The target is a bacterial DUF86 domain-containing protein.

Target sequence: MRRRSLSDRVRLLHMRDACRRALEIAQGKDLSALSPEEEASLALVRLLEILGEAARGVSEDLKSLQPEIPWREIVATRNLLIHEYFGVDMEVVAAILEQDLPSLLERLEAILQTMDHSGP

Starting nanobody, numbered sequentially along the chain: QVQLQESGGGLVQAGGSLRLSCAASGSSDKLILMGWYRQAPGKQRELVAHSTSSGKTDYADSVKGRFTISRDNAKNTVYLQMNSLKPEDTAVYYCNALTYTWRRGFEDYWGQGTQVTVSS

Here is the predicted structure of the unmutated complex.
Amino acid sequence: MRRRSLSDRVRLLHMRDACRRALEIAQGKDLSALSPEEEASLALVRLLEILGEAARGVSEDLKSLQPEIPWREIVATRNLLIHEYFGVDMEVVAAILEQDLPSLLERLEAILQTMDHSGP
Amino acid sequence: QVQLQESGGGLVQAGGSLRLSCAASGSSDKLILMGWYRQAPGKQRELVAHSTSSGKTDYADSVKGRFTISRDNAKNTVYLQMNSLKPEDTAVYYCNALTYTWRRGFEDYWGQGTQVTVSS
């Protein structure tokens, strides 16, 4: 495996782990009812930032092979959450976790499984 | 595509009450914000009230204490209870809904409007 592919694998693992942790924290919660200062809210926002930073480091080559992943939007999530939009910060977090994150996690696991089983 | 259907407008005497309803259909996207705007002849459209999916509310200063927004998430419906109506409240009232996903970003949807006329 080439050096870039190994770096991509590490970044994809970080993305997967951030998604898994965020979905675990979210399980059984009404996310949009959380106060922004609660520990769960702070953790979810931080995990989305970690996800974005890891996504930023994935190579353009891999990104071009995975166009169904919204790479730009994932990377930009931190800036969106810093800039209060309509006063709906936690509602946006909830929407991402409910509507976007599960399919991203499924896709990341499939990519990683392919990388781990790349043989003849 | 979210479609919004308003109802409840009409003619009422000053001091009277009306209740507006707006039902959303046509999409499974989370409606992170629903609300009401109004536009009087010759004026800009202005916010009246918002309600987030978690039930947090915000009101224009001119309607605080007289209008109450509420939301039935199971029906994807928002209501505006308008009490102590004044001639100045005469306007077309528009329902608004906001969604967010990574793929589409923020999207606003608008109803066709319902006329409220307050006679003195």
């Amino acid at each position: 495996m080439r050096r870039r592919s190994l770096s991509d694998r590490v970044r994809l693992l970080h993305m997967r782990d951030a998604c898994r942790r965020a979905l675990e924290i979210a399980q059984g919660k009404d996310l949009s009812a959380l106060s922004p200062e609660e520990e769960a809210s702070l953790a979810l926002v931080r995990l989305l930032e970690i996800l974005g930073e890891a996504a930023r480091g994935v190579s353009e080559d891999l990104k071009s092979l995975q166009p169904e992943i919204p790479w730009r939007e994932i990377v930009a999530t931190r800036n969106l959450l810093i800039h209060e939009y309509f006063g709906v910060d936690m509602e946006v977090v909830a929407a991402i976790l409910e509507q976007d994150l599960p399919s991203l996690l499924e896709r990341l696991e499939a990519i990683l499984q392919t990388m781990d089983h790349s043989g003849p | 595509q979210v479609q919004l259907q308003e109802s409840g407008g009409g003619l009422v005497q000053a001091g009277g009450s009306l209740r507006l309803s707006c039902a959303a259909s046509g999409s499974s996207d989370k409606l992170i914000l629903m609300g009401w705007y109004r536009q009087a002849p010759g004026k800009q459209r202005e916010l009246v009230a918002h309600s987030t999916s978690s039930g947090k509310t915000d009101y224009a200063d001119s309607v605080k204490g007289r209008f109450t927004i509420s939301r039935d998430n199971a029906k994807n419906t928002v209501y505006l209870q308008m009490n102590s109506l004044k001639p100045e409240d005469t306007a077309v009232y528009y329902c608004n809904a906001l969604t967010y996903t990574w793929r589409r970003g923020f999207e606003d949807y608008w109803g066709q409007g319902t006329q409220v006329t307050v006679s003195s």

All structures and effects on binding described here are computed, and none has been measured in an experiment.

The first design makes the substitution W102L in the nanobody's CDR3. The tryptophan nestles among the target's L51, P70, E73, I74, I96, D100, L101 and L104, hydrogen bonds to T77, and uses its backbone to bond with D100. Losing it is predicted to be severely damaging, and the variant cannot be placed reliably on the target. Leucine is hydrophobic too, but it is probably too small to fill this site, and it has no ring NH to offer as a hydrogen bond donor.

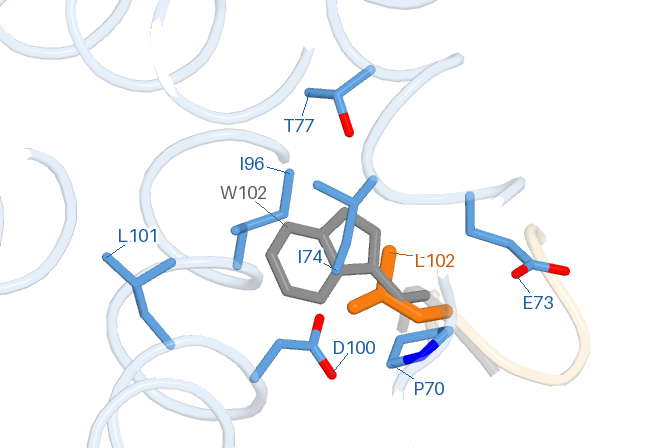
W102L laid onto the starting design's pose, with the old side chain in gray, the new one in orange, and target residues including I74, T77 and I96 in blue. The close-ups each come from a single predicted structure, whose polar contacts are dashed; a bond that most other predictions lack is treated as absent in the text.

Nearby in CDR3, Y100E replaces a tyrosine that rests against the target's L80, V92 and I96 and makes a backbone hydrogen bond to Q99. Predicted binding is far weaker than for the starting design, and no dependable bound arrangement emerges. The likely problem is the cost of stripping water from a charged group to set it among hydrocarbon side chains.

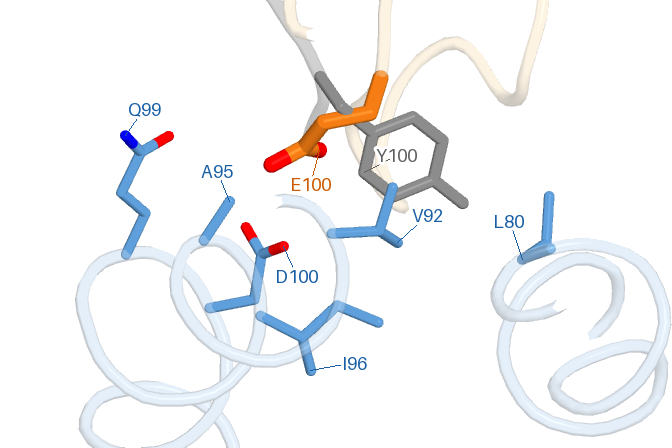
Y100E with target residues including L80, V92, I96 and Q99.

In CDR2, S54G removes a serine side chain that touches the target's S32 and hydrogen bonds to both the S32 backbone and E91. The substitution is predicted to boost binding, and this becomes the best design so far. Glycine bonds to E91 through its backbone instead. Elsewhere, the nanobody's K30 gains a hydrogen bond to the target's S32, while its I32 and L98 lose contact with the target's V88 and F86, respectively. Glycine's small size and flexibility may let the loop settle more comfortably against E91.

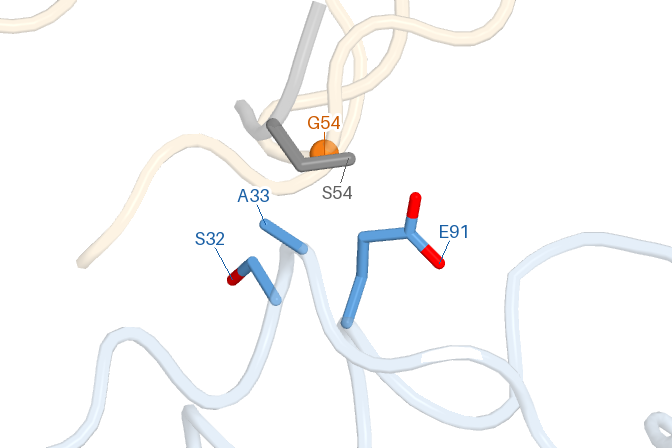
S54G with the target's S32, A33 and E91.

Building on S54G, the next design adds D29L in CDR1, where the aspartate only grazes the target's Q99. It comes out ahead in the prediction, so the best design so far now carries both substitutions. Leucine makes just as little contact with Q99, which leaves the gain unexplained by contacts.

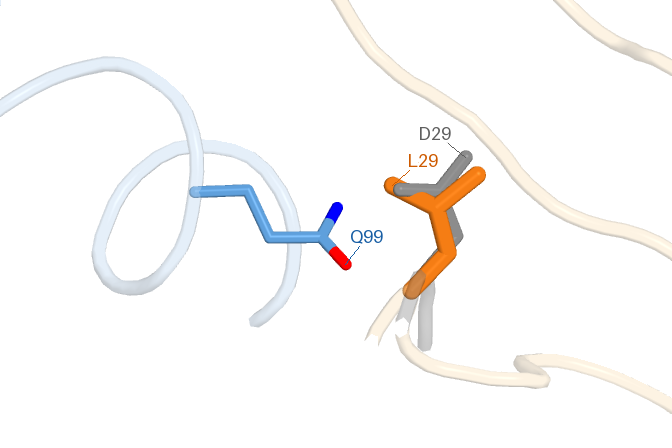
D29L beside the target's Q99.

L29N then exchanges that leucine, with its glancing touch on the target's Q99, for a polar amide. This is predicted to diminish binding, and leucine stays. Asparagine also just brushes Q99. Since leucine outperforms both aspartate and asparagine, removing a negative charge is unlikely to be the whole story. Its nonpolar character or its effect on the loop's shape may matter.

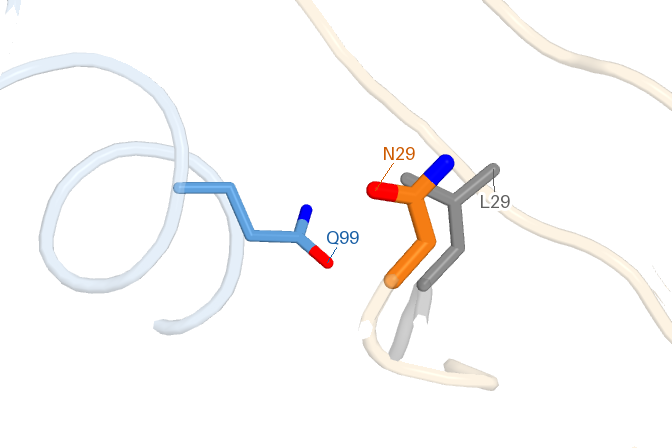
L29N beside the target's Q99.

W102L is now tried on the design carrying S54G and D29L, where the tryptophan still sits among the target's P70, I74, I96 and their neighbors and bonds to T77. Once again the variant falls far behind in the prediction, with no trustworthy placement. The gains in CDR1 and CDR2 apparently cannot make up for the missing ring.

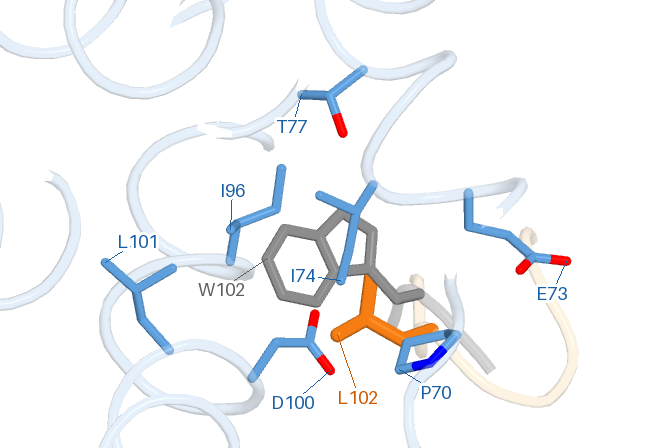
W102L laid onto the earlier design's pose, with target residues including P70, I74, T77 and I96.

R104E reverses the charge of a CDR3 residue that has no lasting contact with the target. Predicted binding is essentially unchanged, and the substitution is not kept. Glutamate finds no steady partner either, so this side chain probably faces solvent, where either charge is acceptable.

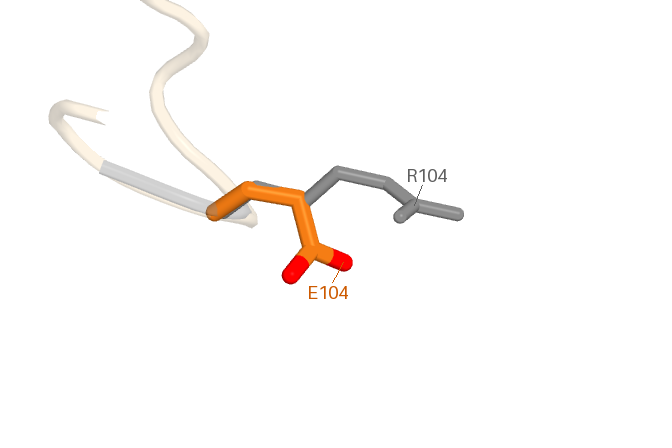
R104E, with no target residue close enough to be drawn.

One position earlier, R103Y replaces an arginine that lies against the target's E68 and hydrogen bonds to its backbone. The swap is predicted to be tolerated but brings no advantage, so arginine remains. Tyrosine preserves both interactions and also reaches P70. The extra contact seems to be worth little at this edge of the site.

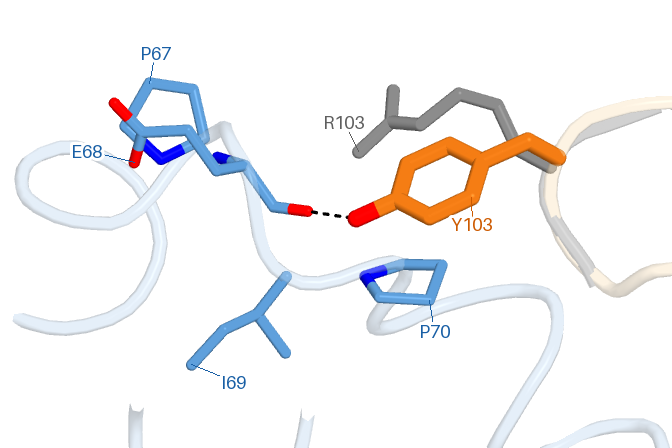
R103Y with the target's P67, E68, I69 and P70.

Y100R puts a positive charge in place of the tyrosine that covers the target's L80, V92 and I96. Against the best design so far, predicted binding is much weaker, and the complex cannot be modelled with confidence. With glutamate and arginine both faring badly, the patch appears to disfavor charge of either sign.

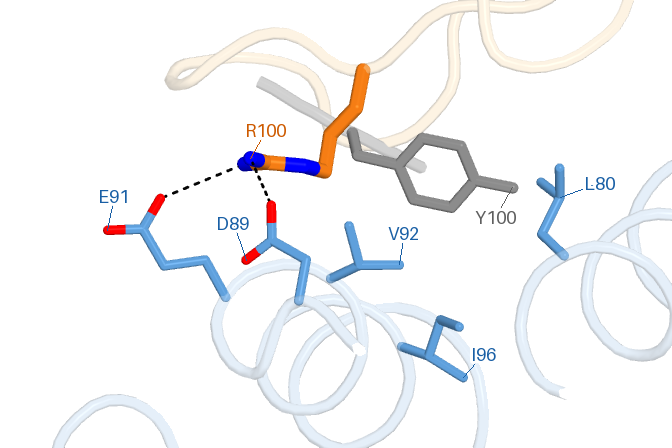
Y100R with target residues including L80, E91, V92 and I96.

Back in CDR1, I32T shortens an isoleucine that leans on the target's E91 and gives it a hydroxyl group. The prediction puts this design far behind. Threonine still touches E91, and the nanobody's S53 gains hydrogen bonds to that glutamate. However, the nanobody's K56 loses both its salt bridge to E91 and its hydrogen bond to the target's G87 backbone. Isoleucine's nonpolar bulk may help hold the arrangement around E91 in which K56 can engage.

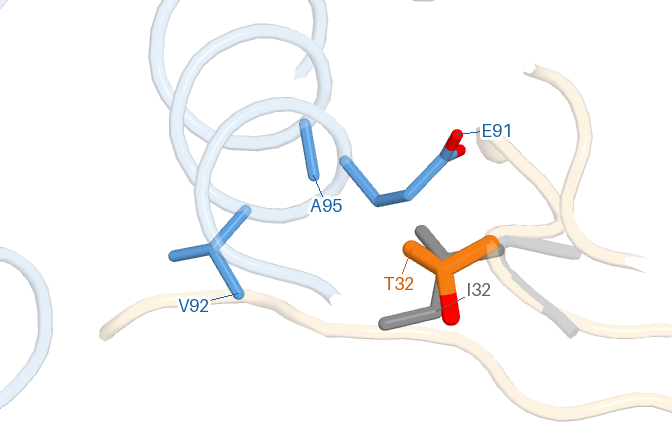
I32T with the target's E91, V92 and A95.

R103L substitutes leucine for the arginine that contacts the target's E68 and bonds to its backbone. It comes out level in the prediction and is not carried forward. Leucine has no persistent contact with the target, which suggests that the interaction with E68 is dispensable.

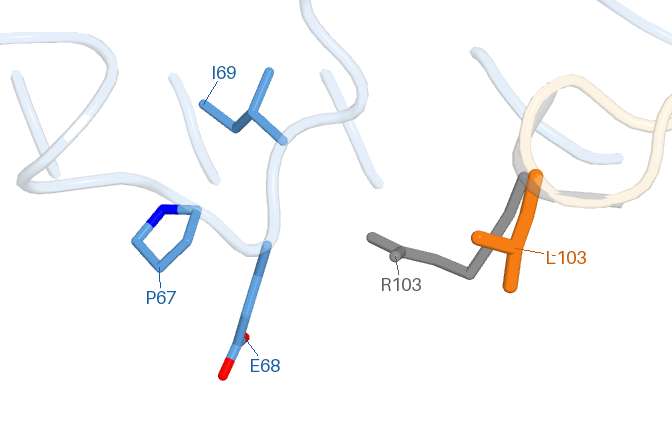
R103L with the target's P67, E68 and I69.

In CDR2, S53I replaces a serine that hydrogen bonds to the target's S32 in the best design so far. The substitution is predicted to be damaging. Isoleucine presses against E91, but the bond to S32 is gone, as is the one from the nanobody's K30 to S32. A bulky nonpolar group seems a poor trade for a small hydrogen bonding one in this polar corner.

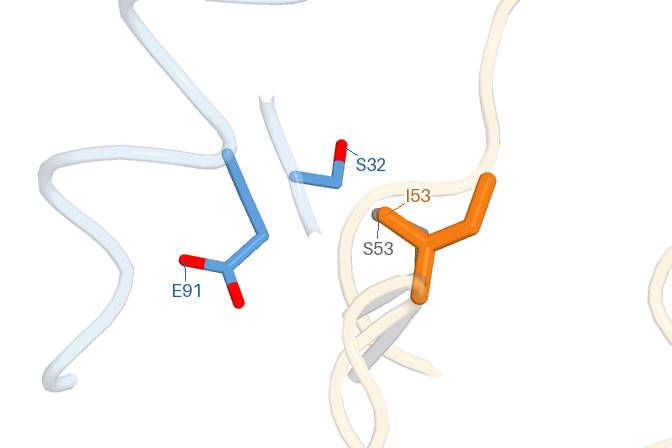
S53I with the target's S32 and E91.

Y100K offers the target's L80, V92 and I96 a flexible lysine in place of the tyrosine ring. Predicted binding drops sharply, and the model gives no credible binding position. Lysine has a long hydrocarbon stem, but its charged tip probably poses the same difficulty as glutamate and arginine.

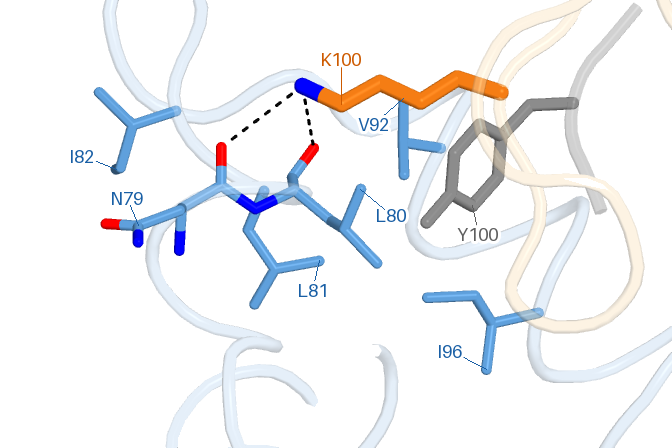
Y100K with target residues including L80, V92 and I96.

Further along CDR3, F106L replaces a phenylalanine that contacts the target's L80, Y85 and V92. This design comes out behind in the prediction. Leucine keeps only the contact with Y85. It likely lacks the reach and breadth to cover L80 and V92, the same residues that the nanobody's Y100 touches.

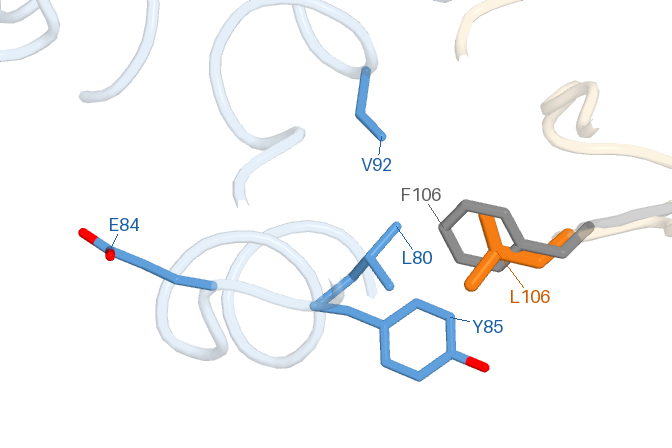
F106L with the target's L80, E84, Y85 and V92.

R103A trims the arginine beside the target's E68 down to a methyl group. The predicted effect on binding is negligible, and the best design so far stands. Alanine makes no stable contact. Arginine, tyrosine, leucine and alanine all perform alike here, so this side chain appears to contribute little.

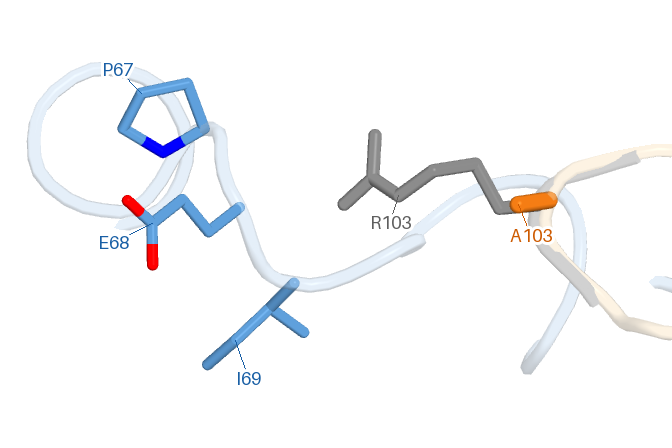
R103A with the target's P67, E68 and I69.

Y100W enlarges the aromatic side chain that sits on the target's L80, V92 and I96. It is predicted to diminish binding, though less drastically than the charged replacements. Tryptophan retains L80, V92 and the backbone bond to Q99, but touches A95 instead of I96. The nanobody's R103 gains a hydrogen bond to the target's P67 backbone and its F106 reaches V88, while its K30 loses the bond to S32. The larger ring may fit the patch less well and nudge the surrounding interface.

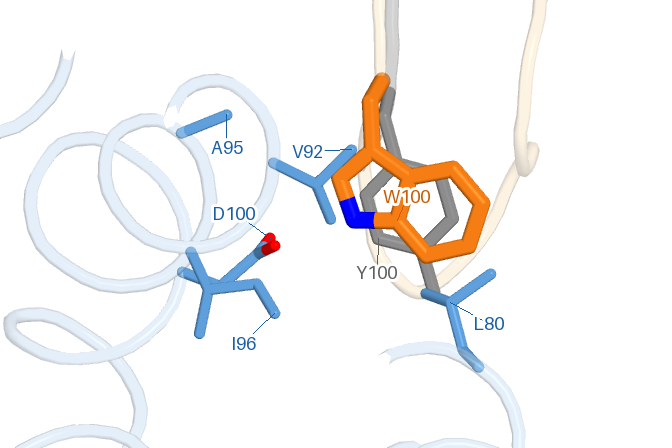
Y100W with target residues including L80, V92, A95 and I96.

Y100M places a flexible, nonpolar chain where tyrosine meets the target's L80, V92 and I96. The substitution is predicted to be tolerated, with no clear gain, and tyrosine is retained. Methionine reproduces those contacts and the backbone bond to Q99. This suggests that the position needs an uncharged, hydrophobic side chain that fits, and that neither the ring nor the hydroxyl is essential.

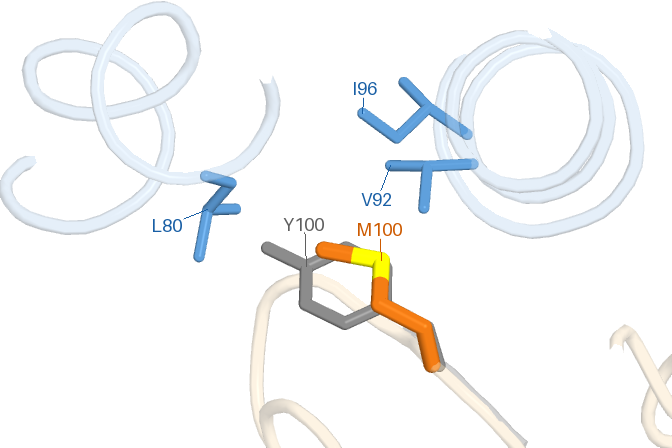
Y100M with the target's L80, V92 and I96.

The best design overall carries S54G and D29L. Its predicted binding is far stronger than that of the starting nanobody, and its interface is modelled with confidence.

Final sequence: QVQLQESGGGLVQAGGSLRLSCAASGSSLKLILMGWYRQAPGKQRELVAHSTSGGKTDYADSVKGRFTISRDNAKNTVYLQMNSLKPEDTAVYYCNALTYTWRRGFEDYWGQGTQVTVSS

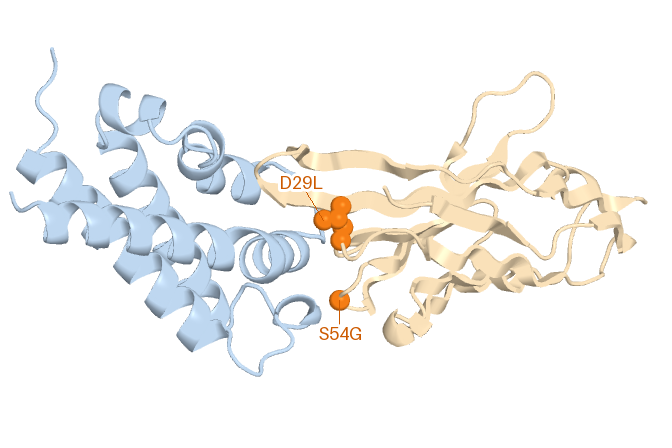
The final complex, with the target in pale blue, the nanobody in pale orange, and the residues changed from the start as orange spheres.

Against this target, the predictions favor a hydrophobic core supplied by CDR3. The nanobody's W102 fills the site around the target's I74, T77 and I96, where leucine is a poor substitute. Position 100 does best with tyrosine or methionine on the target's L80, V92 and I96, and should avoid charge above all, as well as the bulk of tryptophan. Phenylalanine at 106 covers the adjoining surface better than leucine.

Around the target's S32 and E91, the predictions favor a small polar serine at nanobody position 53, glycine at 54, and isoleucine over threonine at 32, with the K56 salt bridge to E91 intact. The nanobody's K30 also links the target's S32, E98 and Q99, though it is never substituted. Leucine is preferred at 29 despite making little contact, while positions 103 and 104 accept every replacement tried and look like the safest places to vary.